The target is a phage related protein from Bartonella, possibly a single domain of it.

Target sequence: MIDYFFFPEKITQQAPVEFAIPVFDLRVYCKEISASVVPDMKKEVYQHCFNLESEAYFAIREMWDRLSDSAKKRCLTMVRPGDGNYFLLRDCFLNEQENKKGKIRNYF

Starting nanobody, numbered sequentially along the chain: QVQLVESGGGLVQAGGSLRLSCAASGFTSGILYAAWYRQAPGKEREWVAAIIYFNGKTKYADSVKGRFTISRDNAKNTVYLQMNSLKPEDTAVYYCYVAFGGPYWGQGTQVTVSA

Structure prediction before any mutation:
């Protein structure tokens, strides 16, 4: 590239933004979720949390390549590390797809 | 943003009934667990009732068994506490607790039971 005004900006503007499915620690998250659950229910809530997160992760994997870059950017920005989980991320992506049909707003 | 809105508190005569509501907004689904706690003046906050949201399993503190019922409405993301046969000892601020994306607490609703 000879022209620095065109080469850097055009390459940056034309280069696709690479997004990756976040890596969340489900054990840490589900322990936090279940921490204030009454003792008799902690294990069941923890296990259901883990199952929901696992199912959400696989659902995100299945839809990932069909999601637009704008949907990925918006949802990944709204679900920050430490505050996010796969269930909320999946719900954001599903809401993005349903907005073309006038569906219910997302959590964020 | 996630918001919890509690309602249904008030003044009631002993033997009366109240129904508390806790409406969760800012998400469409995914509540794992909900509970009601209460705190009387000068006392520690105590657990009252809990529900596992997805299957409806419930548990109650001994002091309210047979009088209080926790329930949920899956369509509305709402948790209820039906309080029957109220006693002056039930006077407290009642707090909703919801486990989803993190722990969330309501601001509390006053229940006052007069003799």
């Amino acid at each position: 590239m000879i022209d620095y005004f065109f080469f850097p900006e055009k390459i940056t503007q034309q280069a696709p933004v690479e997004f990756a499915i976040p890596v969340f620690d489900l054990r840490v998250y589900c322990k936090e979720i279940s921490a204030s659950v009454v003792p008799d229910m902690k294990k069941e809530v923890y296990q259901h949390c883990f199952n929901l997160e696992s199912e959400a992760y696989f659902a995100i994997r299945e839809m990932w390549d069909r999601l637009s870059d704008s949907a990925k950017k918006r949802c990944l920005t709204m679900v920050r590390p430490g505050d996010g989980n796969y269930f909320l991320l999946r719900d954001c992506f599903l809401n993005e797809q349903e907005n073309k049909k006038g569906k219910i707003r997302n959590y964020f | 943003q996630v918001q919890l809105v509690e309602s249904g508190g008030g003044l009631v005569q002993a033997g009366g009934s109240l129904r508390l509501s806790c409406a969760a907004s800012g998400f469409t689904s995914g509540i794992l667990y909900a509970a009601w706690y209460r705190q009387a003046p000068g006392k520690e906050r105590e657990w009252v009732a809990a529900i596992i949201y997805f299957n409806g399993k419930t548990k109650y503190a001994d002091s309210v068994k047979g009088r209080f019922t926790i329930s949920r409405d899956n369509a509305k993301n709402t948790v209820y506490l039906q309080m029957n046969s109220l006693k002056p000892e039930d006077t407290a601020v009642y707090y909703c607790y919801v486990a989803f994306g993190g722990p969330y607490w309501g601001q509390g609703t006053q229940v006052t039971v007069s003799a």

The structures and binding effects described here all come from computation, and none has been measured.

Round 1 changes the nanobody with K57→R in CDR2, plus A99→V and G101→H in CDR3. K57 forms a salt bridge with the target's E44, A99 grazes its I33, and G101 makes a backbone hydrogen bond to its Y29. The predicted effect is positive, and this becomes the running best. R57 keeps the salt bridge, V99 rests on I33, and H101 lies against the target's F87 and L88, although binder F100 loses F87. Larger CDR3 side chains plausibly cover more hydrophobic surface, but the three changes share the credit.

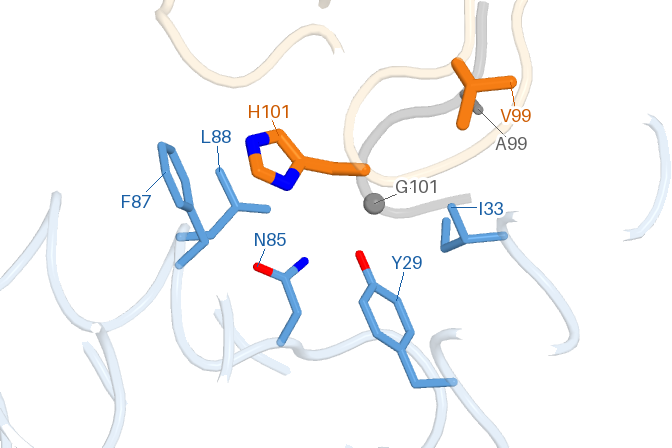
G101→H and A99→V near the target's Y29, I33, F87 and L88, with old side chains gray, new ones orange and target residues blue. Dashes in these pictures mark polar contacts in a single prediction; the description keeps to bonds found in a majority of the models.

Round 2 tries S29→F in CDR1 with I52→R and F54→Y in CDR2. S29 hardly reaches the target's F87, I52 sits on its M41 and E44, and F54 leans on its H48. The set is predicted to be severely damaging. No reliable pose emerges, so there are no new contacts to inspect. Arginine might seem a good partner for E44, but its charge could be awkward against M41.

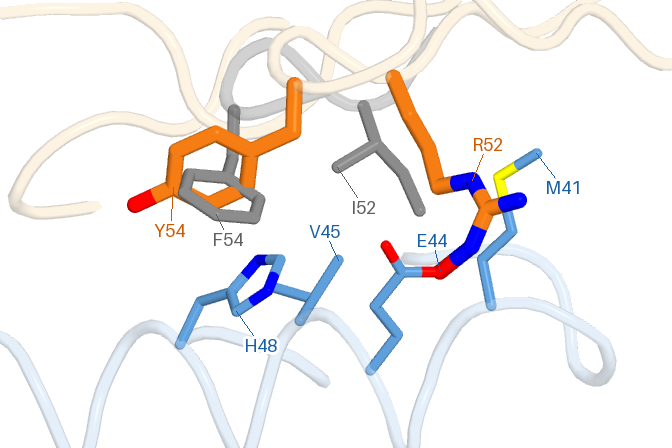
I52→R and F54→Y beside the target's M41, E44, V45 and H48.

Round 3 combines L32→A in CDR1 with I52→D and T58→S in CDR2. L32 contacts the target's H48 and C49, I52 covers its M41 and E44, and T58 only brushes M41. This design ranks far worse and cannot be placed confidently on the target. Alanine probably gives up hydrophobic contact, while aspartate would put a negative charge beside E44.

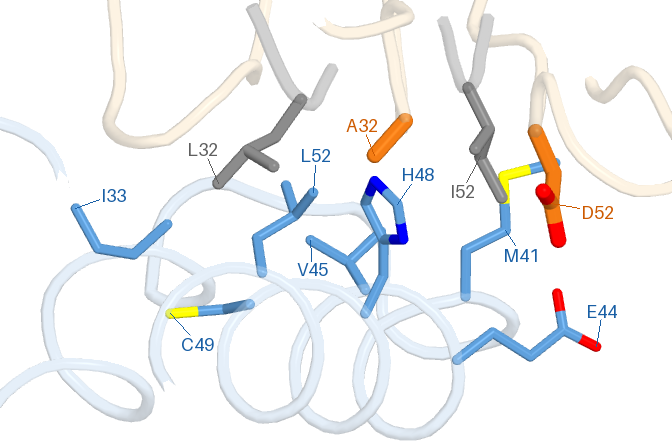
I52→D and L32→A with the target's M41, E44, H48 and C49.

Round 4 makes L32→I, I52→M and T58→W, at the same positions facing the target's H48 and C49, its M41 and E44, and the edge of M41. The predicted effect is strongly negative. I32 now meets the target's V45, H48 and L52 but not C49, M52 adds V45, and W58 remains peripheral. Even with extra contacts elsewhere, the design falls behind, which the contacts do not explain.

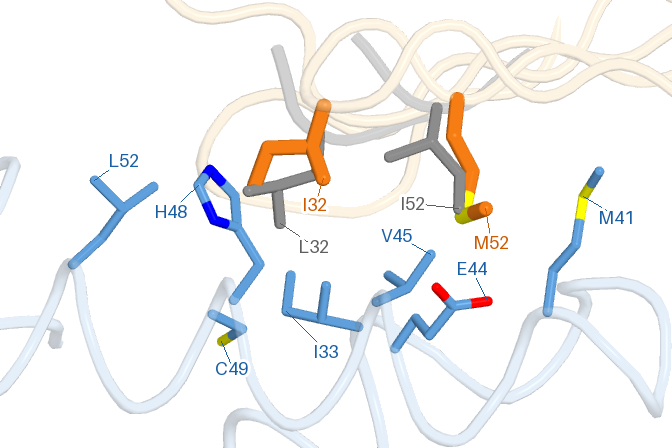
L32→I and I52→M among the target's M41, V45, H48, C49 and L52.

Round 5 pairs Y33→H in CDR1 with I52→Q. Y33 lies across the target's V37, M41 and V45 and hydrogen bonds to the backbone of its V38, while I52 shares M41 and touches E44. The pair is expected to hurt badly, and the bound position becomes uncertain. Both replacements are more polar, which likely suits the surface around M41 poorly.

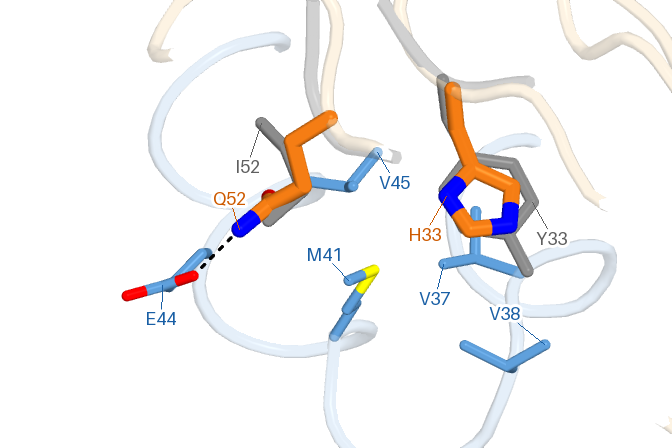
Y33→H and I52→Q near the target's V37, V38, M41, E44 and V45.

Round 6 brings I52→L and, in CDR3, G102→S. I52 rests on the target's M41 and E44, and G102 skims its I33. The result is predicted to be advantageous, so both changes join the running best. The new residues touch the same partners, but binder L32 gains the target's V45 and L52, and F100 recovers F87. Leucine's different branching may let the loops settle better, or serine may steady CDR3.

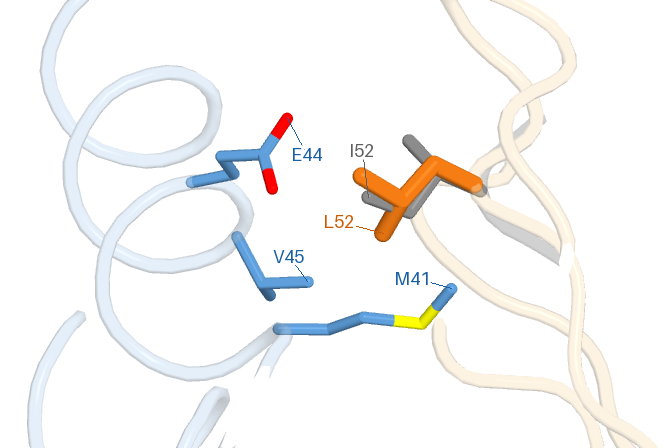
I52→L against the target's M41, E44 and V45.

Round 7 tests Y33→F and T58→S. Y33 covers the target's V37, V38, M41 and V45 and bonds to the V38 backbone, while T58 is marginal at M41. The pair is predicted to be neutral, and the running best stays. F33 keeps the first three contacts but loses V45 and the hydrogen bond, and S58 stays marginal. Binder L32 loses contacts while T28 and Y97 gain hydrogen bonds. The ring at 33 may matter more than its hydroxyl.

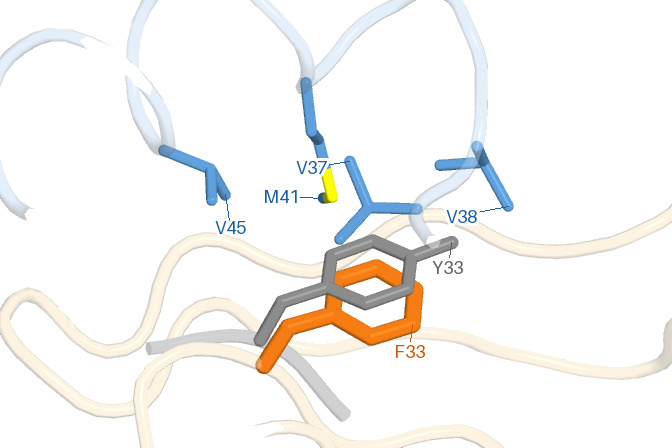
Y33→F over the target's V37, V38, M41 and V45.

Round 8 introduces Y33→V and F54→I, replacing the ring on the target's V37, V38, M41 and V45 and the ring on its E44 and H48. The design ranks worse. V33 reaches only V37 and V45, I54 keeps only H48, and binder R57 slips off M41. Valine is probably too short to span the patch, though the change at 54 could contribute.

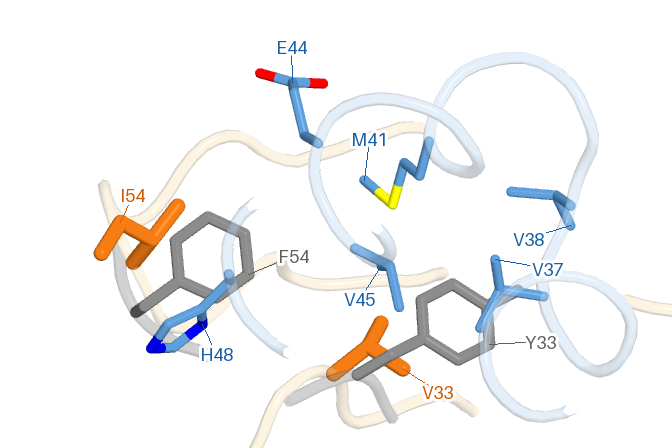
Y33→V and F54→I with the target's V37, V38, M41, E44 and H48.

Round 9 alters CDR3 with F100→Y and S102→L. F100 sits against the target's F87, and S102 is at the fringe of its I33. These changes are predicted to be tolerated, without improving on the running best. Y100 holds F87 and L102 still makes little contact, suggesting that the ring does the work at 100 and that extra bulk at 102 adds little.

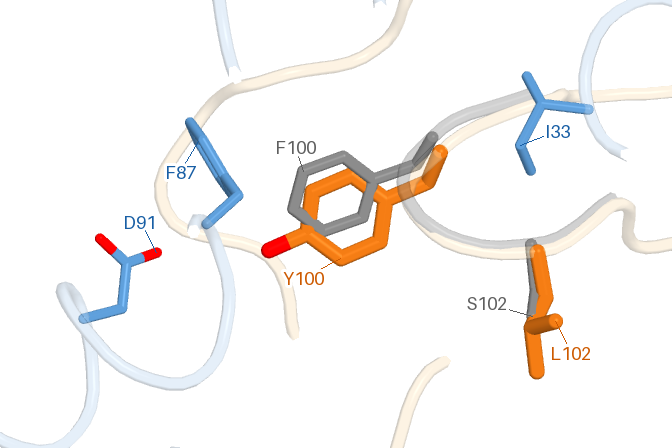
F100→Y and S102→L near the target's I33, F87 and D91.

Round 10 restores two starting residues through L52→I and H101→G. Binder L52 contacts the target's M41 and E44, while H101 touches its L88 and bonds through the backbone to its Y29. The reversal is predicted to be highly deleterious. I52 adds the target's V45 and G101 keeps the backbone bond, but the L88 contact disappears, L32 loses V45 and F100 loses F87. At least one of L52 and H101 appears important to the earlier gains.

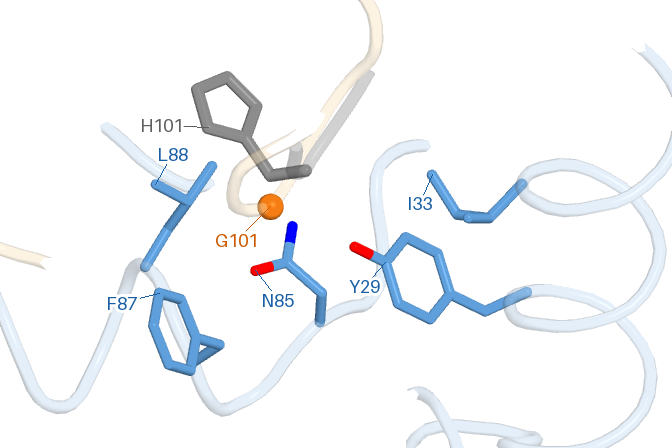
H101→G beside the target's Y29, F87 and L88.

Round 11 applies L32→F, Y97→L and F100→L. L32 nestles among the target's V45, H48, C49 and L52, Y97 in CDR3 touches and hydrogen bonds to its S36, and F100 meets its F87. The predicted effect is negative. F32 retains only H48, L97 touches S36 without the bond, and L100 finds no consistent partner. All three lose something, so a change can apparently stay hydrophobic and still fit poorly.

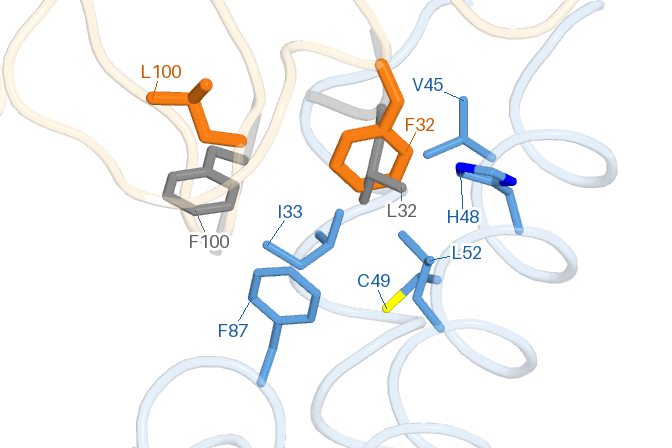
L32→F and F100→L with the target's V45, H48, C49, L52 and F87.

Round 12 uses Y97→R and H101→S, where Y97 engages the target's S36 and H101 its Y29 and L88. Together they are expected to hurt. R97 bonds to the S36 backbone but no longer lies against that residue, and S101 keeps both partners. Binder L32 meanwhile loses the target's V45, C49 and L52, hinting that these CDR3 changes shift how CDR1 sits.

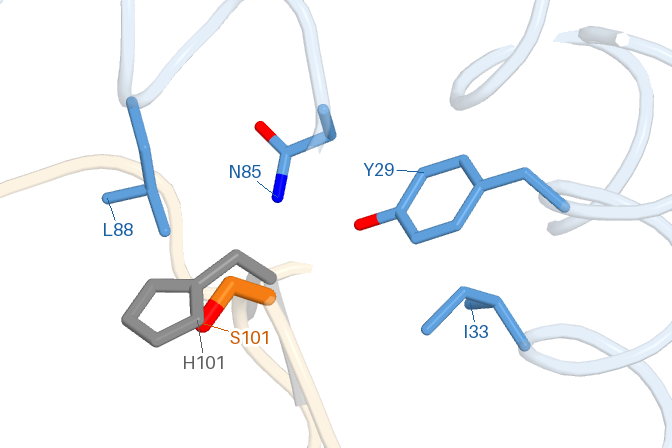
H101→S near the target's Y29, I33 and L88.

Round 13 makes Y53→W and F54→L in CDR2. Y53 has no lasting contact with the target, and F54 touches its E44 and H48. The pair is predicted to be beneficial and enters the running best. W53 still has no steady partner, and L54 keeps only H48. Binder Y97 gains a bond to the target's S36 backbone, while L32 loses the target's L52. The contacts offer no clear explanation, though an effect on loop shape is possible.

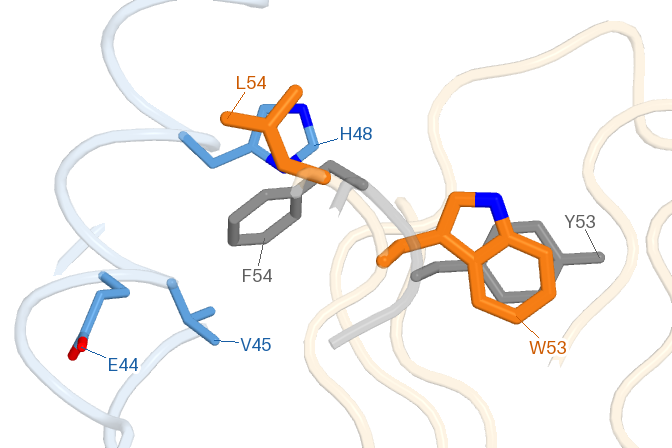
F54→L and Y53→W by the target's E44, V45 and H48.

Round 14 tries S29→V and H101→T. S29 scarcely meets the target's F87, and H101 contacts its Y29 and L88. This version ranks worse. V29 and T101 both reach F87, and the Y29 bond survives, but T101 leaves L88 and Y97 loses its bond to the target's S36 backbone. Added contact with F87 seemingly does not make up for those losses.

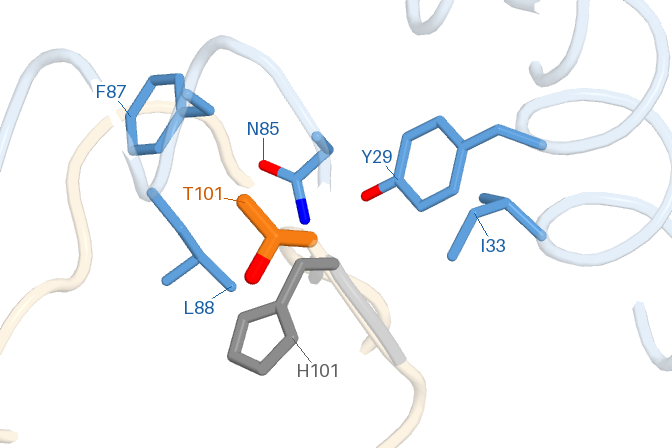
H101→T among the target's Y29, F87 and L88.

Round 15 makes L52→N and L54→R, replacing the leucines on the target's M41 and E44 and on its H48. The changes are predicted to be damaging. N52 keeps M41 and hydrogen bonds to E44, and R54 stays on H48, but Y33 no longer lies against the target's V38 and Y97 loses its bond to the S36 backbone. The new polar bond probably fails to repay the cost of taking these groups out of water.

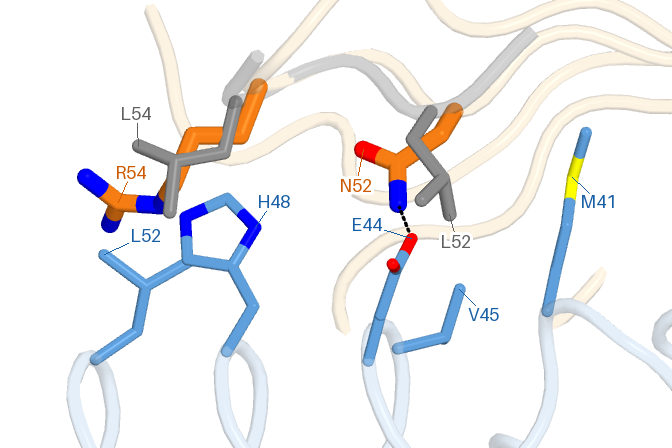
L52→N and L54→R facing the target's M41, E44 and H48.

Round 16 combines Y33→I and R57→H. Y33 spans the target's V37, V38, M41 and V45, while R57 forms salt bridges with its D40 and E44, bonds to the D40 backbone and rests on M41. The predicted effect is strongly negative, with no trustworthy pose. Isoleucine lacks the broad ring, and histidine is shorter than arginine and mostly uncharged, so either loss could be responsible.

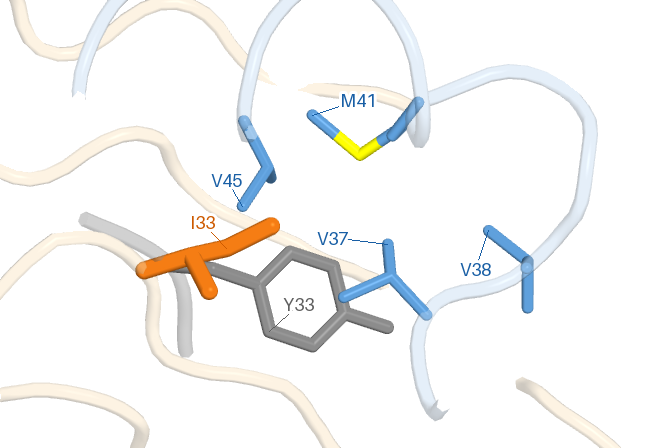
Y33→I with the target's V37, V38, M41 and V45.

The best design overall comes from round 13 and carries I52→L, Y53→W, F54→L, K57→R, A99→V, G101→H and G102→S. It ranks far better than the start, with moderate confidence in its predicted interface.

Final sequence: QVQLVESGGGLVQAGGSLRLSCAASGFTSGILYAAWYRQAPGKEREWVAAILWLNGRTKYADSVKGRFTISRDNAKNTVYLQMNSLKPEDTAVYYCYVVFHSPYWGQGTQVTVSA

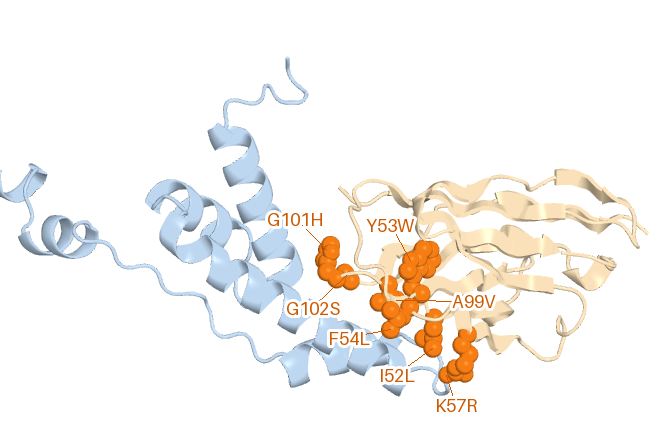
The final complex, with the target pale blue, the binder pale orange and side chains that differ from the start as orange spheres.

For this target, the predictions favor a hydrophobic center with charged and hydrogen-bonding contacts around it, although every round mixes changes and single-position preferences remain inferences. The center takes an aromatic ring at binder position 33 over the target's V37, V38, M41 and V45, and leucines at 32, 52 and 54 along its stretch from M41 to C49. Binder R57 supplies a long, positive side chain for the target's D40 and E44, and the unchanged W47 and K59 touch its V38 and D40. In CDR3, the favored residues are tyrosine at 97 for the target's S36, phenylalanine or tyrosine at 100 for its F87, and histidine at 101 for its Y29 and L88.

The predictions argue against polar or charged residues at 52, small aliphatic ones at 33, and replacing L32 or H101. They also caution against judging a change by added contacts alone, since designs that gain them can still rank worse.